Designing a minibinder for an IS200/IS605 family transposase

An exposed β-strand poses a mixed chemical problem: its backbone offers hydrogen bonds, while the side chains around it range from oily to charged. Such a site lies on this target, a bacterial IS200/IS605 family transposase. All structures and outcomes here are computed, so experiments might tell a different story.

Target sequence: MPQSLTKVLLHIVFSTKHRQPLIDPAFEDRLCAYVNGIIHKQGCKLLIAGGTVDHIHLLVSLSKQIFISTLIGHIKRESSIWVKANGGPRDFYWQEGYGVFSIGQSQVQAVTKYIATQKQHHAKQGFQDEFRSFLQRYQVEYDERYVWD

Starting binder, 71 residues: MIELEPIGEYLDPETERLFAENGAAFAIYSDDDGLHLAIIFDGDDISEEAERRLFEAIFRIIDEIRERRRQ

Computed backbone of the complex, before any changes:
């Protein structure tokens, strides 16, 4: 079957450096809009973005012609520059690393709702616990020291 | 959250080593839509060639699982 008939839907997650609470709700919508522009420029489509003060979730329809590492590089570098230039914290940095999860079409609504309700989730559960739950649920082996840095 | 069937503990050791050599780890899960991947990268600087090799390896495994499930 030709790969051109299958869209790749990716749920991407990463935090601010050291999980610092640097994503103020007052500018989060502008940050997500800027990230949407970066993703669109790379030929991809952002279905939804959301998060809390210390991390971001993206649901992206990936173009077949771009590498994920290339897209993440654009997102992290350009958004960090934008934040510092547009009234955000001068010490704004993203963590090194990220998680990527492929999403089937039937799960789009559930993942969209999950991303849209991130602030409710983090009223009950911190970012470390949520990310650890992802890793345990998917049985991904990792060194926890590197994931949190 | 998506309910997935984990299969990572019996996956190809060469593929697991390839991921580890590139600062990554993976798992393969199934749901009502089929098979899915999860990947954690510990850095941002993986080369495009390394990413290609990683995804080729994981899709080969996915294709093998799909073939077994057809039979």
């Amino acid at each position: 079957m030709p790969q051109s008939l299958t869209k790749v839907l990716l749920h991407i997650v990463f935090s601010t450096k050291h999980r610092q609470p640097l994503i103020d709700p007052a500018f989060e919508d502008r940050l997500c809009a800027y990230v949407n522009g970066i993703i669109h420029k790379q030929g991809c489509k952002l279905l939804i973005a959301g998060g809390t003060v210390d991390h971001i979730h993206l649901l992206v329809s990936l173009s077949k012609q771009i590498f994920i590492s290339t897209l993440i590089g654009h997102i992290k570098r350009e958004s960090s520059i934008w934040v510092k230039a547009n009234g955000g914290p001068r010490d704004f940095y993203w963590q090194e690393g990220y998680g990527v999860f492929s999403i089937g079409q039937s799960q789009v609504q559930a993942v969209t709702k999950y991303i849209a309700t991130q602030k409710q989730h983090h009223a009950k559960q911190g970012f470390q616990d949520e990310f650890r739950s992802f890793l345990q649920r998917y049985q991904v082996e990792y060194d926890e020291r590197y994931v949190w840095d | 959250m998506i309910e997935l069937e984990p299969i990572g503990e019996y996956l190809d050791p060469e593929t697991e080593r390839l991921f580890a050599e590139n600062g990554a780890a993976f798992a393969i899960y199934s749901d009502d839509d089929g098979l899915h991947l999860a990947i954690i990268f510990d850095g941002d600087d993986i080369s495009e060639e390394a990413e290609r090799r990683l995804f080729e390896a994981i899709f080969r495994i996915i294709d093998e699982i799909r073939e077994r499930r057809r039979q």

At the start, L37, I39 and F41 in the binder's second strand pair backbone to backbone with target S102, V100 and Y98. Binder loops and the second helix touch the surrounding surface. Each variant makes swaps in the parent sequence, meaning the best binder so far, and is compared with it.

1. How would M1D + A38R change the binder's engagement with the target? They weaken predicted engagement greatly. Binder M1, at the N-terminus, has no lasting contact, while A38 in the second strand rests against target F101. The variant cannot be placed reliably. A long, charged arginine probably fits poorly against that ring, though the two swaps are not tested separately.

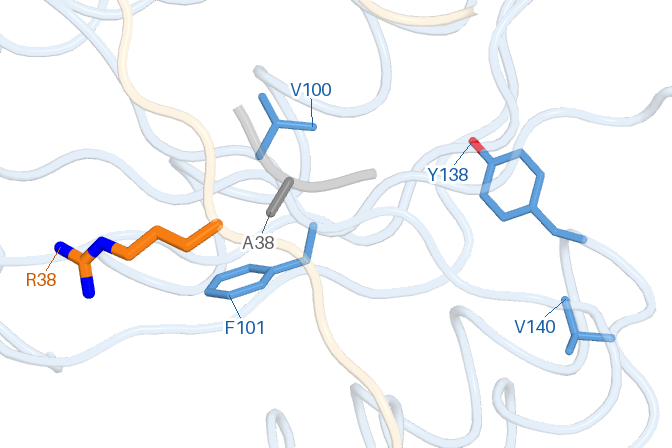
A38R is shown near target V100, F101, Y138 and V140, with the old side chain gray, the new one orange and target residues blue. Only one of the repeated predictions is pictured each time, with dashes for its possible hydrogen bonds; the discussion ignores those that don't recur across predictions.

2. Would E3L be considered an affinity-maturing change? No, it erodes predicted affinity severely. Neither glutamate nor leucine at this binder loop position keeps hold of the target. Binder H36 stops leaning on target S102, but that hardly explains so large a drop.

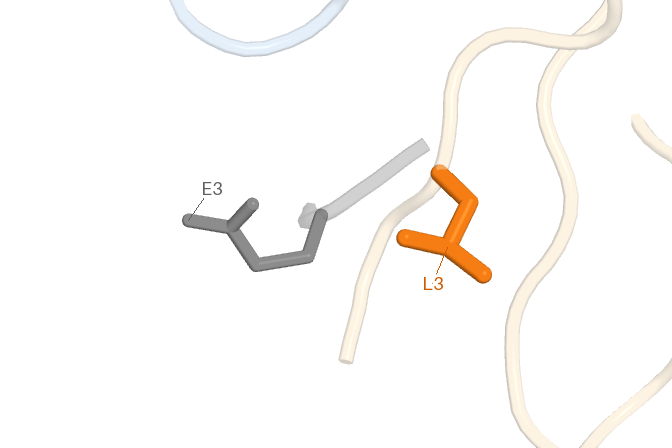
E3L is shown with the old binder laid onto the new pose and no target residue close enough to draw.

3. Does A25S + L37F reduce binding to the target? No, it increases predicted binding, and both swaps enter the parent sequence. In the binder's first strand, A25 grazes target V140 and E141, whereas serine has no regular partner. Binder F37 keeps leucine's backbone bonds to target S102 and also reaches target L10. The larger ring plausibly covers more nonpolar surface, although serine may share the credit.

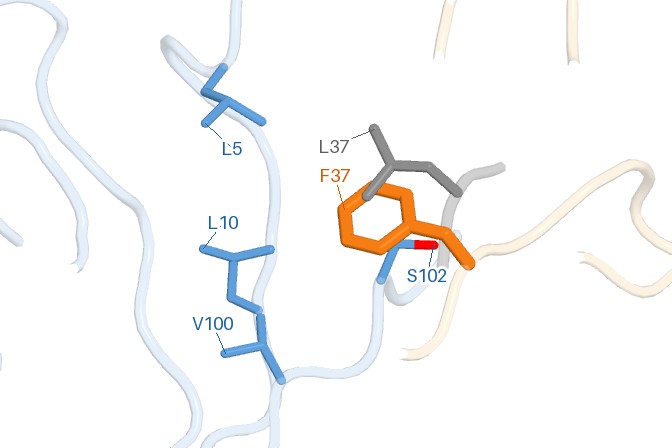
L37F is shown with target L5, L10, V100 and S102.

4. Would you expect S30V + D44M to push affinity up or down? Down, in the model. Binder position 30, in the first strand, stays off the target. Loop residue D44 lies against target K76 and E96 and forms a salt bridge with the lysine. Neutral methionine loses these contacts and the binder shifts, suggesting that the charge helps position it, though valine may contribute.

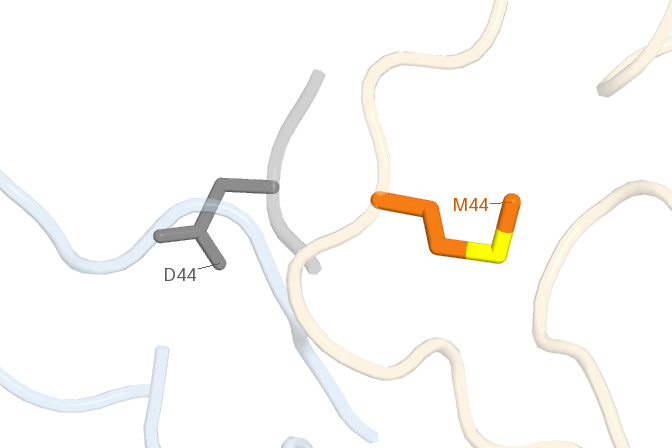
D44M is shown with the old binder superimposed on the new pose and no target residue within drawing range.

5. What would E3Y + I39S do to engagement with the target? Modelled engagement weakens sharply. Binder loop residue E3 has no stable partner, while I39 pairs with the backbone of target V100. No trustworthy arrangement emerges for the variant. Serine favors strands less than β-branched isoleucine and may loosen the pairing, but a swap at position 3 has already proved costly alone.

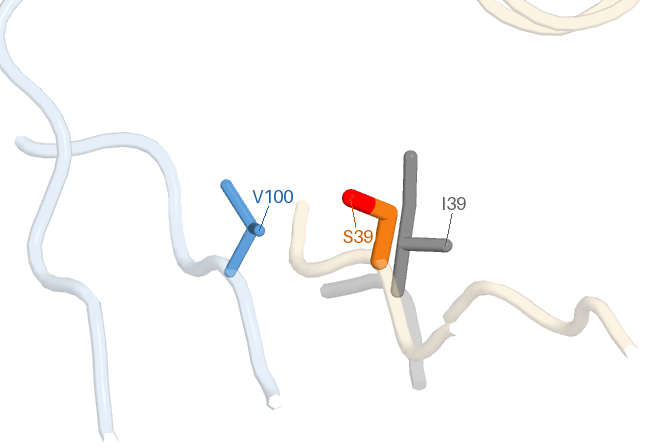
I39S is shown beside target V100, with the variant laid onto the earlier design's pose.

6. Would S25V count as an affinity-maturing swap? No, computed affinity falls steeply. Unlike serine, valine in the binder's first strand meets target W148. However, the binder moves, its Y29 leaves target Y138, and its D44 loses the salt bridge to target K76. The new hydrophobic contact seems to come at the expense of established ones.

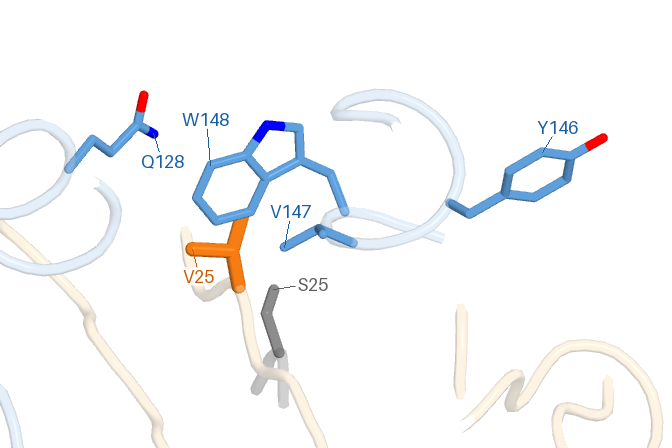
S25V is shown with target Q128, Y146, V147 and W148.

7. Does S30E reduce binding? No, predicted binding increases, and the parent sequence gains E30. Neither serine nor glutamate at this first-strand position holds a target contact, and binder E48 loses a hydrogen bond to target T70. The contacts leave the gain unexplained.

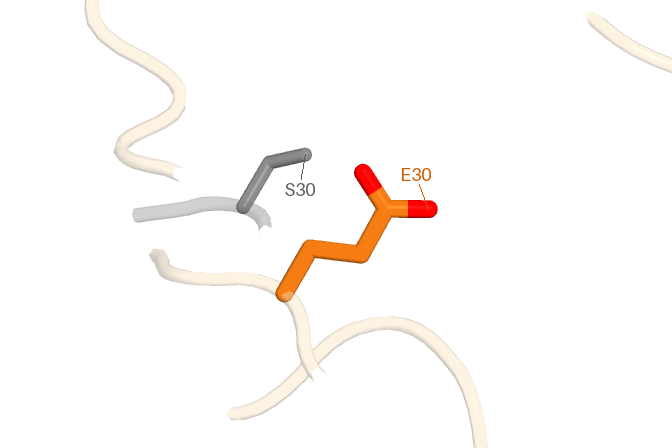
S30E is shown with no target residue near enough to appear.

8. In your view, does I40F + D42K move affinity up or down? Up, by prediction, and both swaps carry forward. In the binder's second strand, I40 touches target F131, L135 and V147. Phenylalanine trades V147 for target G99 and F101, settling among aromatic and aliphatic neighbors. Binder loop position 42 only brushes the target before and after. The ring is the likelier cause, but its effect is not isolated.

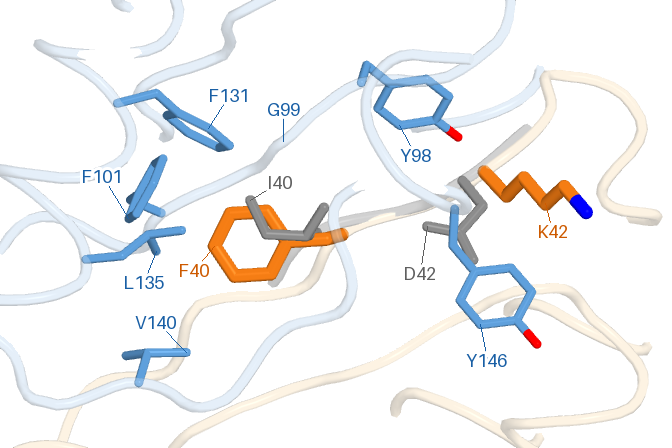
I40F + D42K is shown with target residues including G99, F101, F131 and L135.

9. How would K42R alter engagement? It leaves predicted engagement about the same, so the parent sequence keeps K42. Lysine in this binder loop skims target E96 and G97, while arginine lies against target Y146. The positive charge is conserved, and the added contact brings no evident benefit.

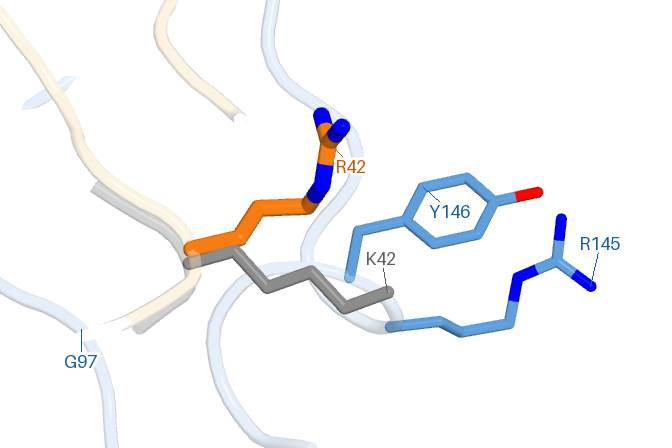
K42R is shown with target G97, R145 and Y146.

10. Would I2Y + D33E mature the binder's affinity? No, it erodes affinity in the model. Binder loop residue D33 nestles against target G104 and S106, hydrogen bonding to the backbone of Q105 and S106 and to the S106 side chain. The longer glutamate merely touches S106, suggesting that reach matters as well as charge. Meanwhile, binder loop position 2 moves from target Y138 to I103 and V111 and the binder shifts, so either swap could be responsible.

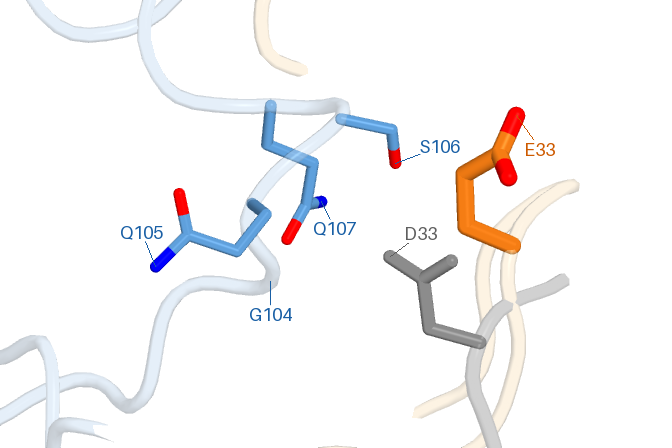
D33E is shown with target G104, Q105, S106 and Q107.

11. Does D33H + R60I lessen binding to the target? Yes, predicted binding declines. Binder H33 hydrogen bonds to target S106 and touches Q107, but lacks aspartate's bonds to the target backbone. Position 60, in the binder's second helix, stays clear of the target. A compact carboxylate probably suits those backbone NH groups better, although an indirect effect of R60I remains possible.

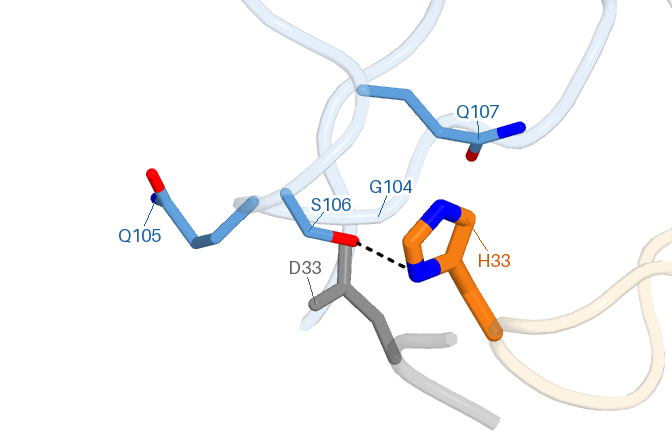
D33H is shown beside target G104, Q105, S106 and Q107.

12. Which way do you think F40R + K42N pushes affinity? Down, according to the prediction. Binder R40 retains contact with target F131 and hydrogen bonds to the backbone of target V147, but gives up G99, F101 and L135. Binder N42, like lysine, only grazes the target. Replacing a ring with a charge in this oily patch is the probable, though unseparated, cost.

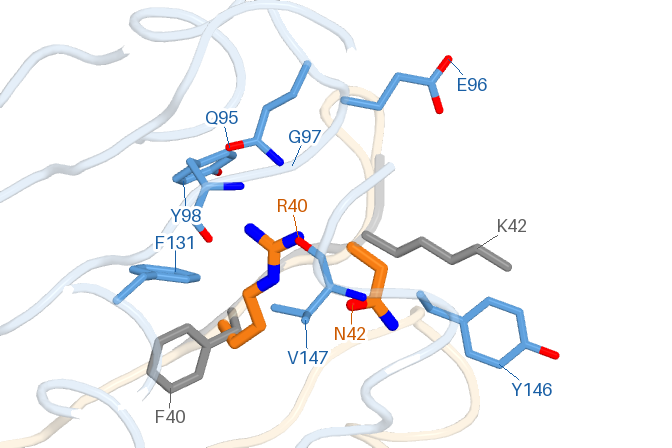
F40R + K42N is shown with target residues including E96, G97, Y98, F131 and V147.

13. How would L4I + E51I affect engagement? Predicted engagement becomes much weaker. In the binder's second helix, E51 hydrogen bonds to the backbone of target I68 and S69 and to the S69 side chain. Isoleucine's side chain cannot make such bonds and only touches S69. Binder loop position 4 extends its contact from target V140 to Q139 and E141, but the binder shifts and its D44 salt bridge breaks. Losing the polar anchor may explain much of this, though L4I could also matter.

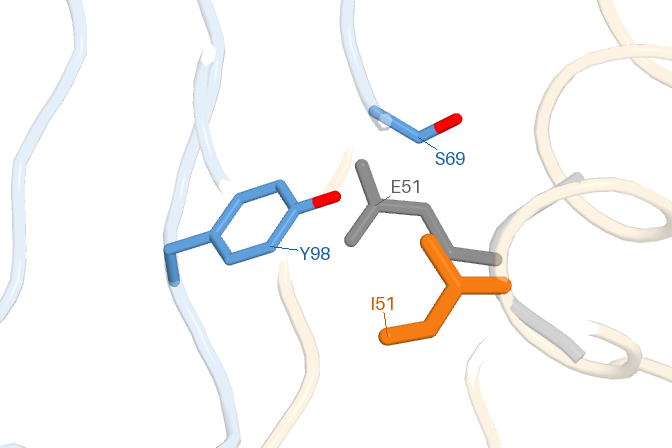
E51I is shown with target S69 and Y98, the old binder laid onto the new pose.

14. Is F37L + I46M an affinity-maturing change? No, modelled affinity drops a long way. Binder L37 keeps the backbone bonds to target S102 but loses the ring's close fit against target L5 and S102, and the binder repositions. Binder loop position 46 bonds to target S69 through its backbone either way. Together with variant 3, this points toward a ring at 37, though both variants include another swap.

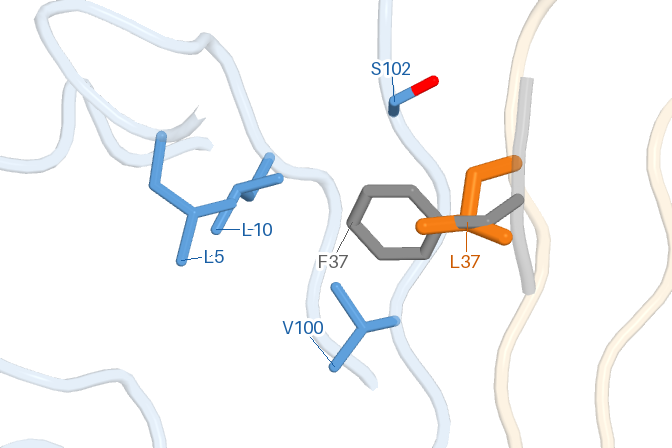
F37L is shown with target L5, L10, V100 and S102.

15. Does E51D + R60L reduce binding? Yes, computed binding is lower. Binder D51 preserves glutamate's hydrogen bonds but rests against target S69 instead of I68, and binder F40 parts from target F101. Binder position 60 still makes no lasting contact. The shorter acid may seat the helix less well, or losing R60 may matter indirectly, as it might in variant 11.

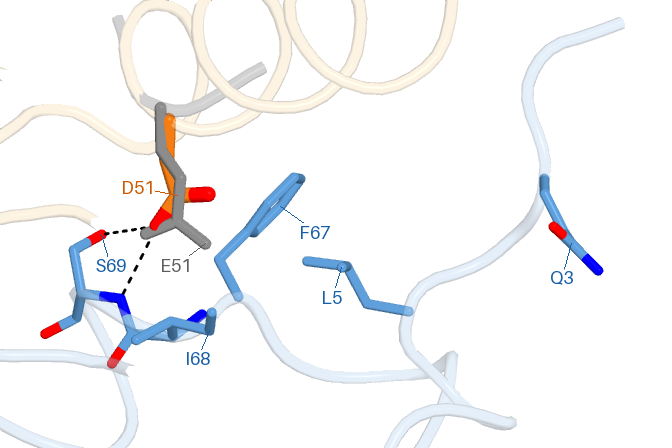
E51D is shown with target Q3, L5, F67, I68 and S69.

16. Would you say F37Y sends affinity up or down? Neither direction, it seems from the model, and the parent sequence keeps F37. Tyrosine preserves the strand's bonds to target S102, although it and binder F55 both lose touch with target L5. An aromatic ring appears to serve here even without that particular contact.

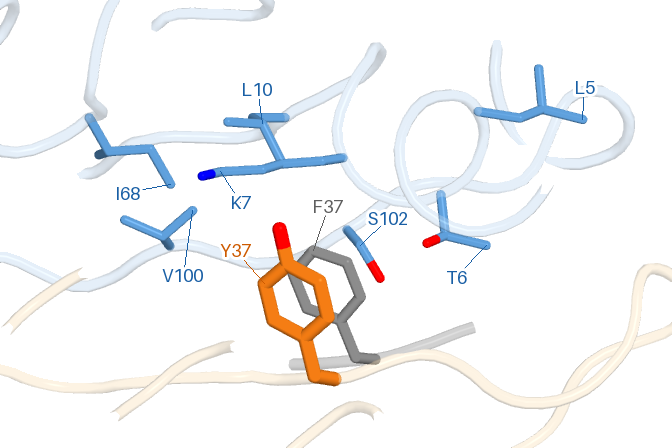
F37Y is shown with target residues including L5, L10, I68, V100 and S102.

The best design overall is variant 8, which carries A25S + S30E + L37F + I40F + D42K. It is predicted to bind far better than the starting binder, with a confidently modelled interface.

Final sequence: MIELEPIGEYLDPETERLFAENGASFAIYEDDDGLHFAIFFKGDDISEEAERRLFEAIFRIIDEIRERRRQ

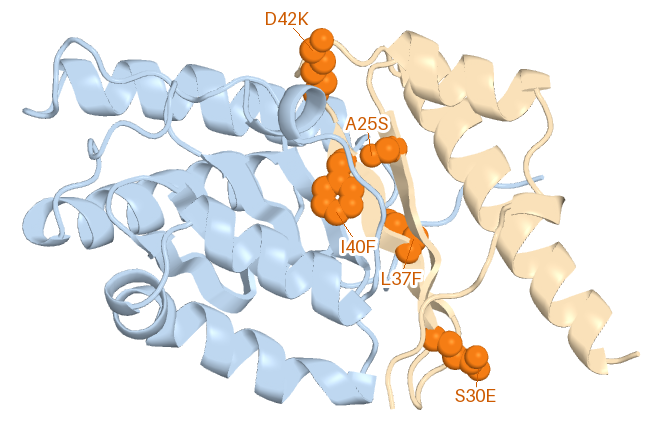
The final complex is shown with the target pale blue, the binder pale orange and side chains that differ from the start as orange spheres.

The predictions favor a binder strand whose positions 37, 39 and 41 pair with target S102, V100 and Y98. Along it, they favor phenylalanine or tyrosine at 37, a small alanine at 38, a strand-forming isoleucine at 39, and phenylalanine at 40 against target F101, F131 and L135. Around it, they favor acids of suitable reach: binder D33 at target Q105 and S106, binder D44 at target K76, and binder E51 at target I68 and S69. Most of these preferences are inferred from paired swaps. Glutamate is also preferred at binder positions 3 and 30, for reasons the contacts do not reveal.

The same predictions argue against arginine at binder positions 38 and 40, valine at 25, and resizing or neutralizing the anchoring acids. They also discourage gaining a hydrophobic contact at the price of displacing those polar anchors.